The target is Perlucin-like protein from oysters (Ostreidae), possibly a single domain of it.

Target sequence: MYYHRPNGCDVGWSRFESHCYLYNETTVSWQDAKMFCESQGAYLLEVESQQEMDWVTEKLLKTDVCSDPRFCSTWSGGTKSGFLWQHSNSNLTYTNWEPSEPNGDGKCINIRHHGGWNDAICTKSFKFICEKALY

Starting minibinder sequence: SEELKKYFKELESLMAKAYQQPAKTAIEALKKMIELIKKNPNPKFAKEQEKLIKIAEKYAEQLAKNPDLIKDNDPVIDKMVAVYKKMIEKGFQ

Predicted structure:
């Protein structure tokens, strides 16, 4: 029998453990990405474990050679101001920084398509991931 | 080849930093780009390597004089992307 049970997420959202994720390939500023996720009852991605990072990388992010949009980064909900996840207001205890990162102030955190984290000027335009809990 | 894929992966990482990070850090990324290219000469795209070095050198000089250029740098990144795409095409033929 090959029926899949409903994953418990809205149409177009993907499930990992107790959360639903939406990868939006439209490129926008960090603030606009945050506002979009909030309009969906969600928040920008907060990565709390290597298992979550691996799933996001393999299932949502491109792992192929990237030739633009500004080298295949995706906004998360993290900022370097206080090193906080903005929705939960919790510290970044798990991190996956690119080599020599982080290296700027007052910046927003994005994720390269291979899973490494980078800080960026928050007004740059990138794709983004929304996250929300299952009911 | 795996070596060539690693080269392009590292090169992309440095270009992404040059696009998205504040001017001081972007300049450091551009200098690392130039070093990476010079350390890895490849006859298949030697002209493109030379052109990319020149773009990176000019952009680093411009950023040093006017750090605010980082805020509106799409034109220089477009030039880098155009050269970079030719490198990929020639490298994997």
């Amino acid at each position: 029998m090959y029926y899949h049970r409903p994953n418990g997420c809205d149409v177009g959202w993907s499930r990992f453990e107790s959360h639903c994720y939406l990868y939006n390939e439209t490129t926008v500023s960090w603030q606009d990405a945050k506002m979009f996720c909030e309009s969906q009852g969600a928040y920008l991605l907060e990565v709390e474990s290597q298992q979550e990072m691996d799933w996001v990388t393999e299932k949502l992010l491109k792992t192929d050679v990237c030739s633009d949009p500004r080298f295949c980064s995706t906004w998360s909900g993290g900022t370097k101001s206080g090193f906080l996840w903005q929705h939960s207001n919790s510290n970044l205890t798990y991190t996956n920084w690119e080599p020599s990162e982080p290296n700027g102030d007052g910046k927003c955190i994005n994720i390269r398509h291979h899973g490494g984290w980078n800080d960026a000027i928050c007004t740059k335009s990138f794709k983004f991931i929304c996250e929300k809990a299952l009911y | 080849s795996e070596e060539l894929k690693k080269y392009f992966k590292e090169l992309e990482s440095l270009m992404a930093k040059a696009y998205q990070q504040p001017a001081k850090t972007a300049i450091e990324a551009l200098k690392k780009m130039i070093e990476l290219i010079k350390k890895n000469p490849n006859p298949k795209f030697a002209k493109e390597q030379e052109k990319l070095i020149k773009i990176a050198e000019k952009y680093a000089e411009q950023l040093a004089k006017n750090p605010d250029l980082i805020k509106d740098n799409d034109p220089v990144i477009d030039k880098m992307v155009a050269v970079y795409k030719k490198m990929i095409e020639k490298g994997f033929q």

All structures and binding effects here are model predictions, and experiments might show otherwise.

Engineered into the starting binder, E12->S, M15->L, N73->F and I77->E are predicted to loosen binding greatly. E12 and M15 in helix 1 and I77 in helix 5 originally pack against target F71, while N73 hydrogen-bonds to target K124. The variant has no reliable pose, but burying a new charge near F71 or losing that bond could be costly.

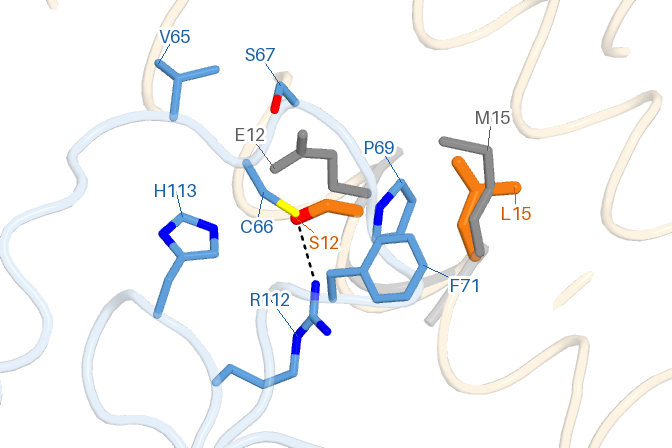
E12->S and M15->L near target P69, F71 and R112, with old side chains gray, new ones orange and target residues blue. In every panel, a dashed line is a polar contact in that particular model; some don't hold up in repeat predictions, and the text doesn't count them.

The modeled complex suggests that Q21->G and T25->V, versus the starting design, loosen binding sharply. Binder Q21, in the loop after helix 1, hydrogen-bonds to target E101, N103, N118 and D119, and T25 in helix 2 rests on target N103. Glycine and valine offer no polar side chains to this patch, which may explain why no clear pose emerges.

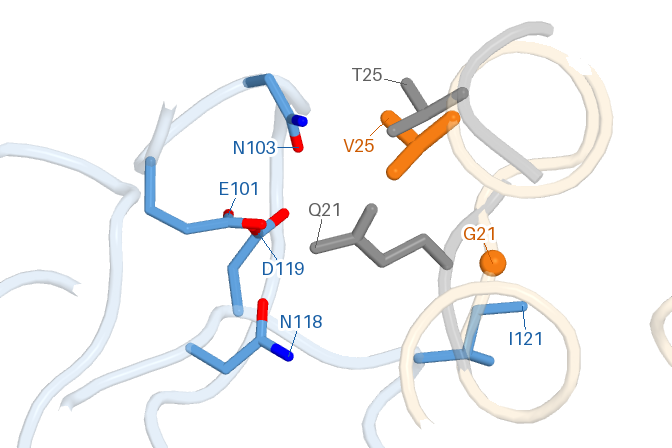
Q21->G and T25->V, overlaid on the earlier pose, near target E101, N103 and D119.

Q21->E, N73->M, D78->N and V81->L together weaken predicted binding severely, leaving placement uncertain. Glutamate at 21 would face the target's acidic E101 and D119. In helix 5, the changes remove the polar group bonding to target K124, neutralize the salt-bridge partner of target R70, and enlarge a side chain lying against target D68 and F71.

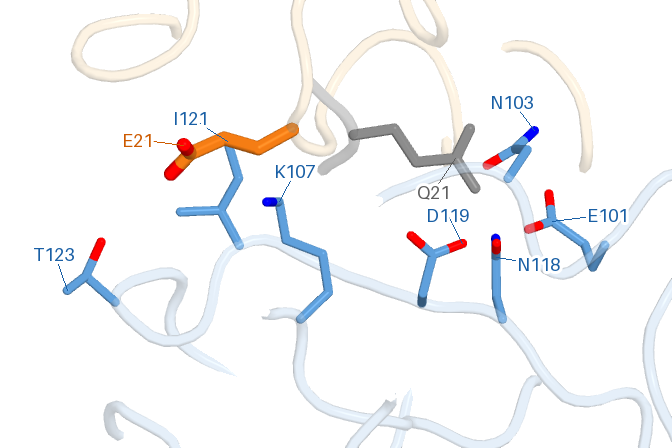
Q21->E, overlaid on the earlier pose, near target E101, N118 and D119.

Introduced into the starting design, I70->W and I88->Y are expected to loosen binding greatly. Binder I70, in helix 4, packs on target I121 and bonds through its backbone to target K124, whereas I88 in helix 5 has no steady contact. The variant cannot be placed confidently, perhaps because the large rings crowd the interface or the binder's own core.

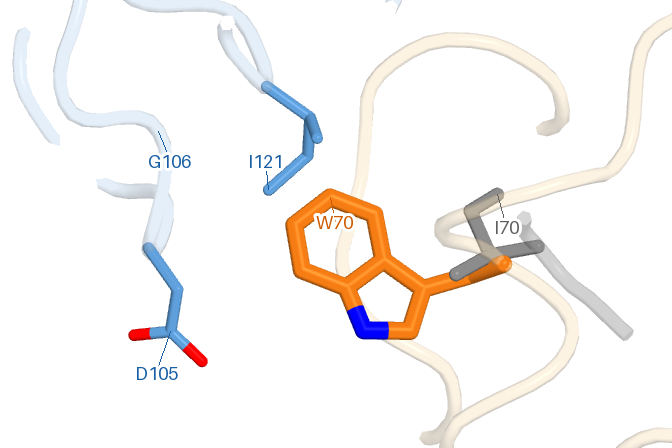
I70->W near target D105, G106 and I121.

Modeling suggests that E12->K, M15->F, Y19->K and P22->D make binding much looser, with no dependable pose. Binder Y19, in helix 1, lies against target R70, K124 and F126, so lysine would trade a packing ring for a positive charge among positive neighbors. The changes at 12 and 15 also alter the surface facing target F71, while loop residue P22 only grazes target I121.

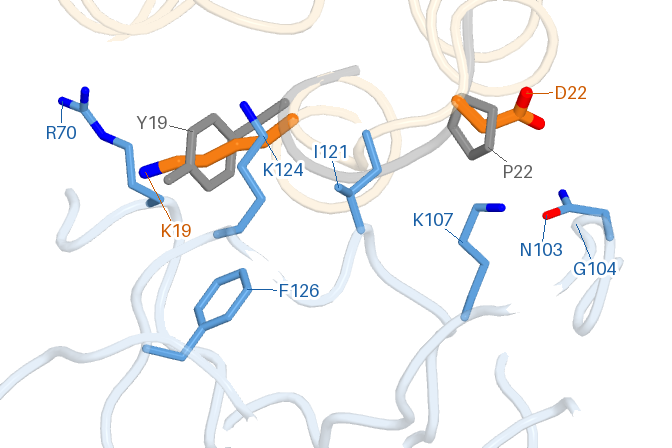
Y19->K and P22->D, overlaid on the earlier pose, near target R70, I121, K124 and F126.

K17->Y with T25->E weakens predicted binding drastically. Binder K17, in helix 1, forms a salt bridge with target E101, and T25 touches target N103. No clear pose remains, possibly because a bulky ring and an added negative charge suit this acidic region poorly.

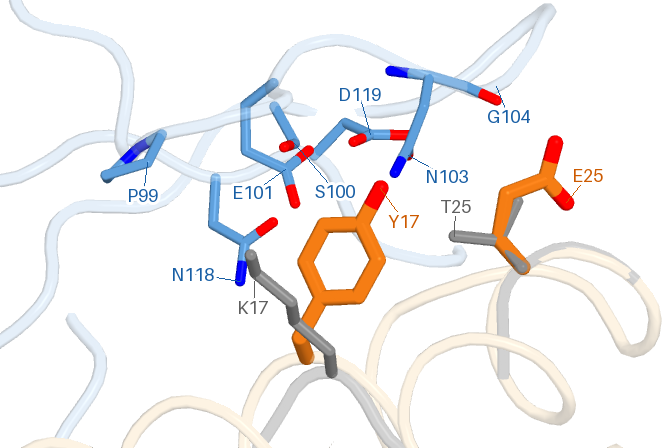
K17->Y and T25->E, overlaid on the earlier pose, near target E101 and N103.

Built into the starting design, Q21->N and P22->D roughly preserve predicted binding. The shorter amide at 21 keeps only the hydrogen bond to target N118, and D22 brushes target G104. New bonds from binder Y19 to the target S125 backbone and from binder Q20 to target N118 may compensate. With no clear gain, the starting design stays.

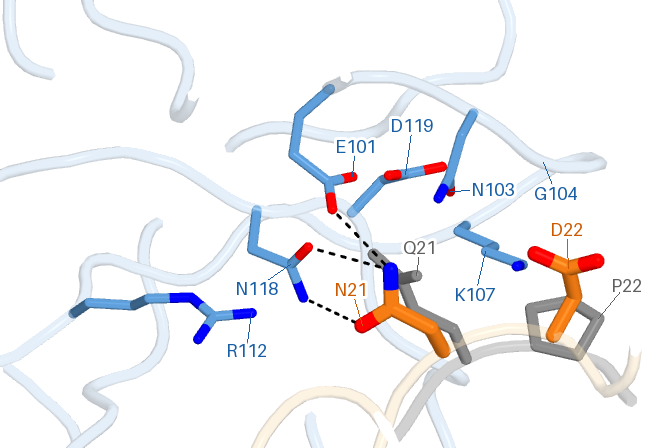
Q21->N and P22->D near target N103, G104 and N118.

The model suggests that P41->K and K51->E, versus the starting design, loosen binding and leave the pose uncertain. Neither binder P41, in a loop, nor K51, in helix 3, steadily touches the target, so the contacts do not explain this result.

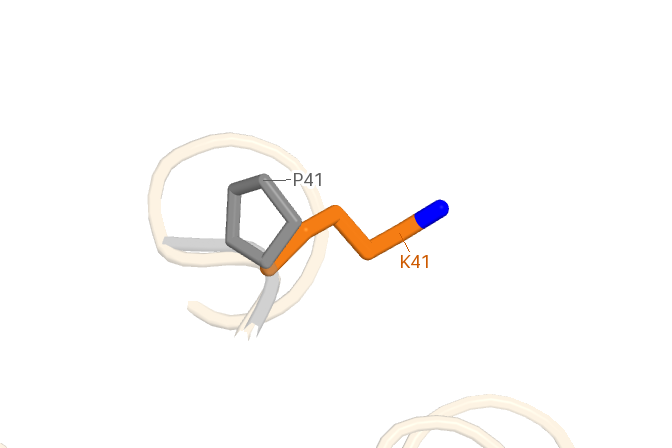
P41->K, overlaid on the earlier pose, with no target residue close enough to draw.

Q20->R, Q21->R, T25->F and K85->N greatly weaken predicted binding. Binder Q20, at the end of helix 1, hydrogen-bonds to target N110, packs on A120 and F126, and pairs backbones with I121. Adjacent arginines may be too long for the sites the glutamines fill. The variant, which has no reliable pose, also changes the residues touching target N103 and S67, so the cause is unresolved.

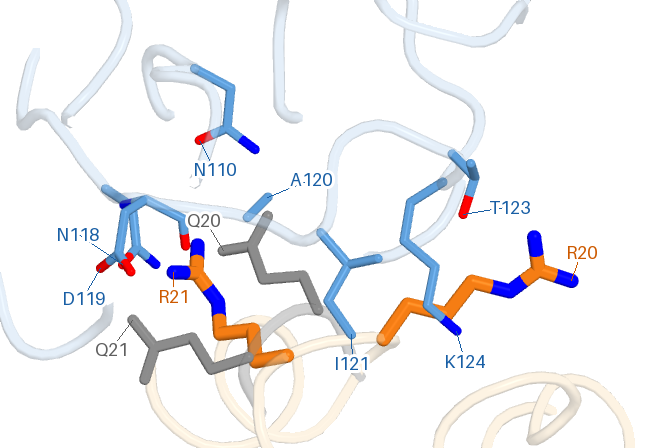
Q20->R and Q21->R, overlaid on the earlier pose, near target N110, D119 and I121.

Placed in the starting design, E12->K and Y19->F are predicted to loosen binding sharply, with no settled pose. Phenylalanine keeps the ring that packs on target R70, K124 and F126 but lacks the hydroxyl. Lysine reverses the charge at binder position 12, near target F71 and the basic R112. Either change could be responsible.

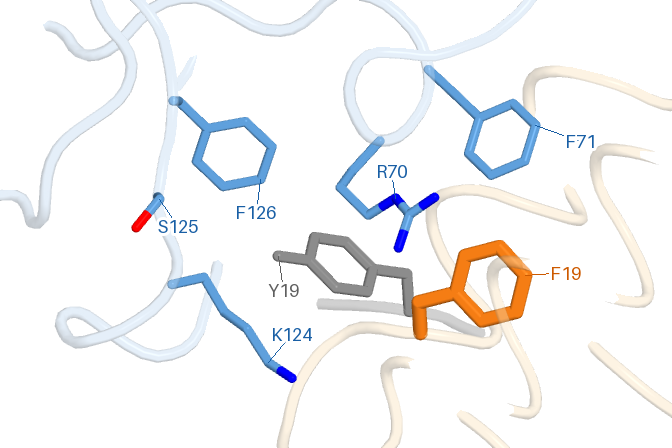
Y19->F, overlaid on the earlier pose, near target R70, K124 and F126.

Modeling suggests that E12->G, Q20->N, P22->D and E61->K loosen binding greatly and leave placement uncertain. Glycine removes the packing on target F71 and may destabilize helix 1, while asparagine may fall short of target N110. D22 is tolerated alongside N21, and binder E61 in helix 3 has no steady contact, making these less obvious causes.

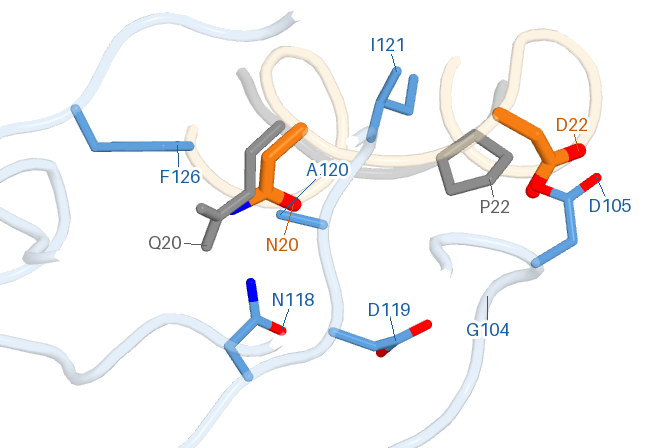
Q20->N and P22->D near target D105, A120, I121 and F126.

Q20->R with N73->V severely weakens predicted binding. Both replace binder amides that hydrogen-bond to the target, at N110 and K124 respectively. No dependable pose forms, plausibly because arginine is too large and valine cannot make the side-chain bond.

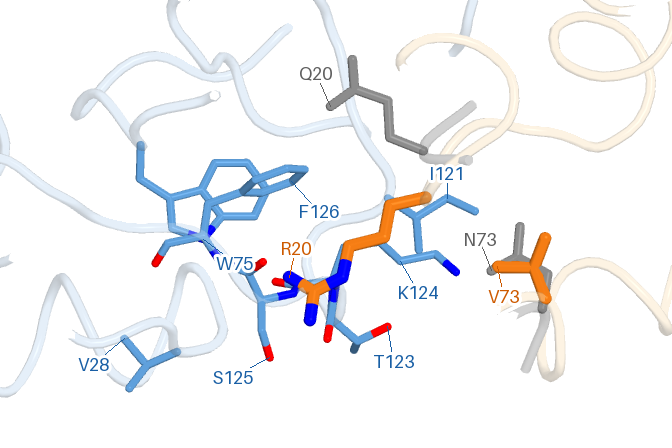
Q20->R and N73->V, overlaid on the earlier pose, near target I121, K124 and F126.

Engineered into the starting design, A16->L, K17->L, D74->E and D78->S tighten predicted binding. In helix 1, position 16 moves from target F71 to pack on P69, R112 and F126, while L17 gives up the salt bridge to target E101. In helix 5, E74 keeps the salt bridge to target R70, and S78 hydrogen-bonds to R70 without placing a negative charge beside target D68.

Nearby, binder M15 shifts from target F71 to P69, and binder E12 gains a salt bridge to target R112 and a hydrogen bond to H113, although binder Q21 loses its bonds to target E101 and N118. Better packing and less repulsion may both contribute. All four changes carry forward.

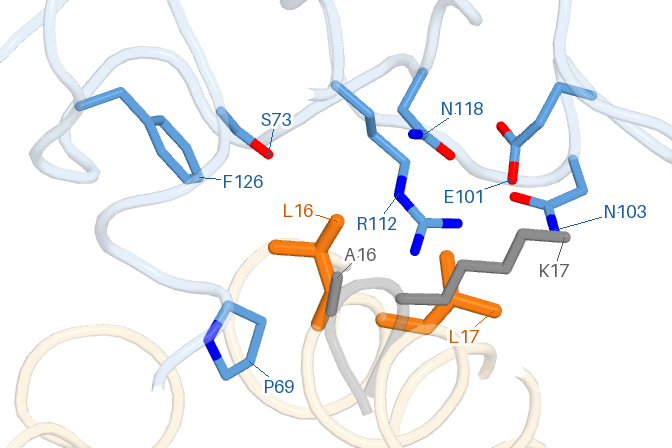
A16->L and K17->L near target P69, E101, R112 and F126.

The modeled complex suggests that L17->Q and Y84->V, versus the best design so far, tighten binding. Leucine only skims target E101, N103 and N118, whereas glutamine hydrogen-bonds to E101, an apparently better match for this polar patch. V84 in helix 5 touches target S67 more lightly than the tyrosine does. Binder Q20 also gains a bond to target N118, and the binder E74 backbone one to target R70. Both changes are kept, though their effects cannot be separated.

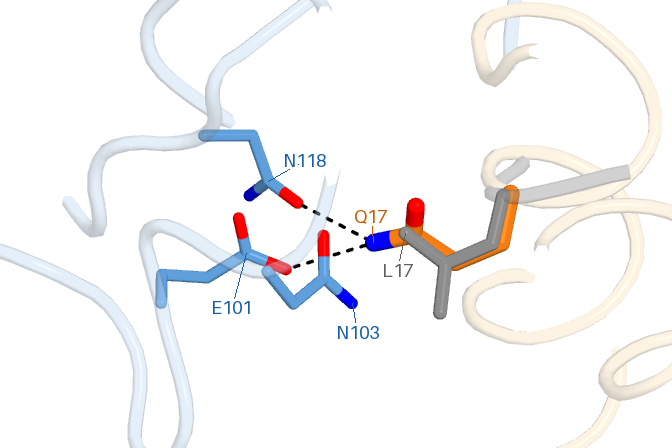
L17->Q near target E101, N103 and N118.

L16->A, I70->V, I77->T and I88->R greatly weaken predicted binding, leaving no clear pose. Alanine shrinks the side chain against target P69, R112 and F126, valine trims position 70 beside target K124, and threonine makes the contact with target R70 more polar. Binder I88 now packs on target V65 and S67, where arginine may fit poorly. No single cause is isolated.

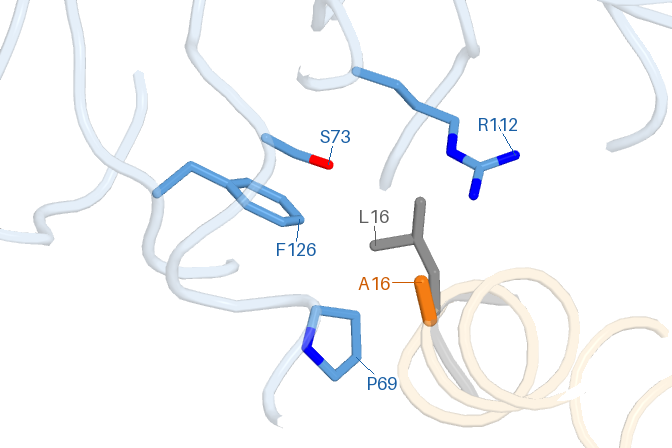
L16->A, overlaid on the earlier pose, near target P69, R112 and F126.

Introduced into the best design so far, L16->A, P22->D, K71->E and S78->N are predicted to tighten binding. Binder P22 packs on target D105 and I121; its replacement packs on D105 and hydrogen-bonds to that residue's backbone, despite their like charges. N78 retains the bond to target R70. E71 in helix 4, like the lysine before it, only grazes target K124, though its charge is more complementary.

A16 makes only light contact with target P69 and R112, so leucine is evidently dispensable here. Binder E12 gains packing on target C72 and binder V84 on target S67, while hydrogen bonds from binder E12, S13 and the E74 backbone disappear. The new bond at 22 may help, but the gain belongs to the whole set, which carries forward.

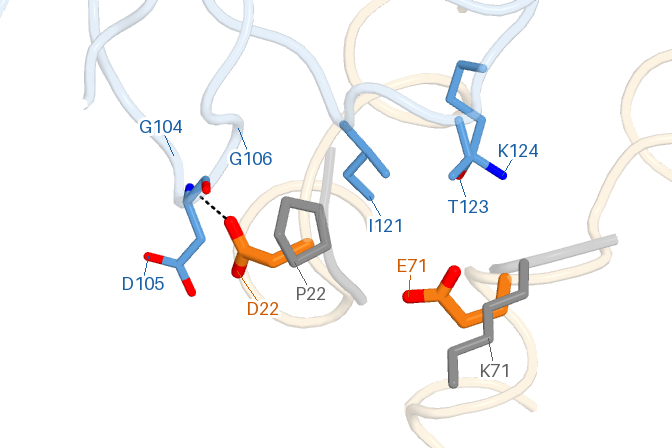
P22->D and K71->E near target D105, I121 and K124.

The model suggests that A16->Y and I88->L, versus the best design so far, loosen binding sharply, with no reliable pose. Tyrosine may overfill the space by target P69 and R112 that accommodates alanine or leucine. Leucine at 88 branches differently from isoleucine and could disturb packing on target V65 and S67.

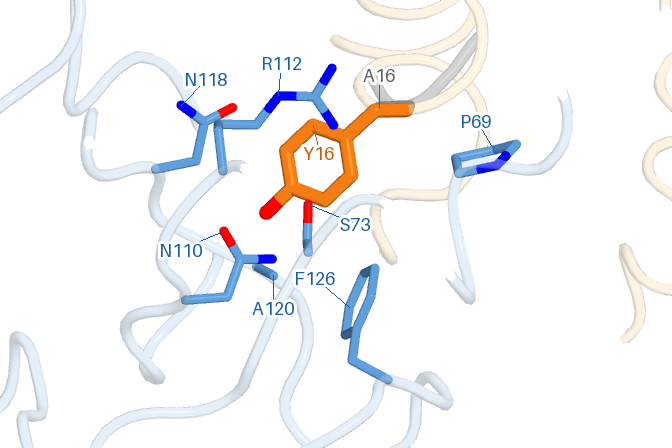
A16->Y, overlaid on the earlier pose, near target P69, R112 and F126.

The best design overall carries K17->Q, P22->D, K71->E, D74->E, D78->N and Y84->V. Its interface is modeled with confidence, and its predicted binding is far better than that of the starting design.

Final sequence: SEELKKYFKELESLMAQAYQQDAKTAIEALKKMIELIKKNPNPKFAKEQEKLIKIAEKYAEQLAKNPDLIEDNEPVINKMVAVVKKMIEKGFQ

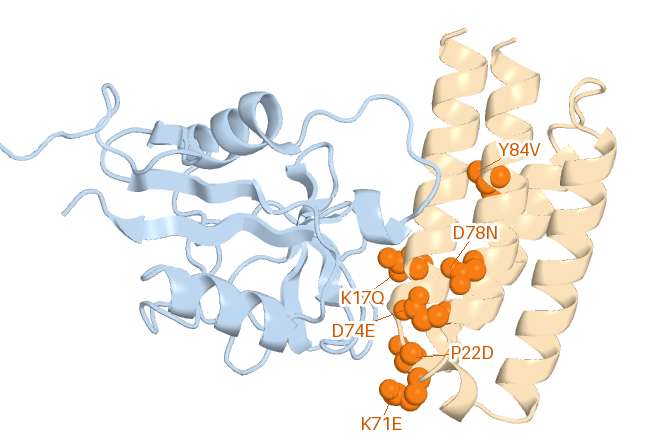
The final complex, with the target pale blue, the binder pale orange and side chains that differ from the start as orange spheres.

For this target, the predictions favor neutral amides around the end of binder helix 1: Q17 for target E101 and N103, Q20 for N110 and the backbone around A120, and Q21 for N103 and D119. Binder D22 can bond to the target D105 backbone. Along helix 1, they favor Y19 against target R70, K124 and F126, M15 against P69, an acidic E12 opposite R112, and alanine or leucine at 16.

On the other side of the interface, binder N73 and the I70 backbone hold target K124, while acidic E74 and neutral, polar N78 engage target R70 without adding negative charge near D68. Compact hydrophobic residues, V81, V84 and I88, cover target D68, S67 and V65.

The predictions argue against large rings at binder positions 16, 17 and 70, lysine at 12 or 19, arginine at 20, glycine or charged residues at 21, and hydrophobic residues at 73. Because every variant combines changes, these preferences are inferences that single substitutions would need to test.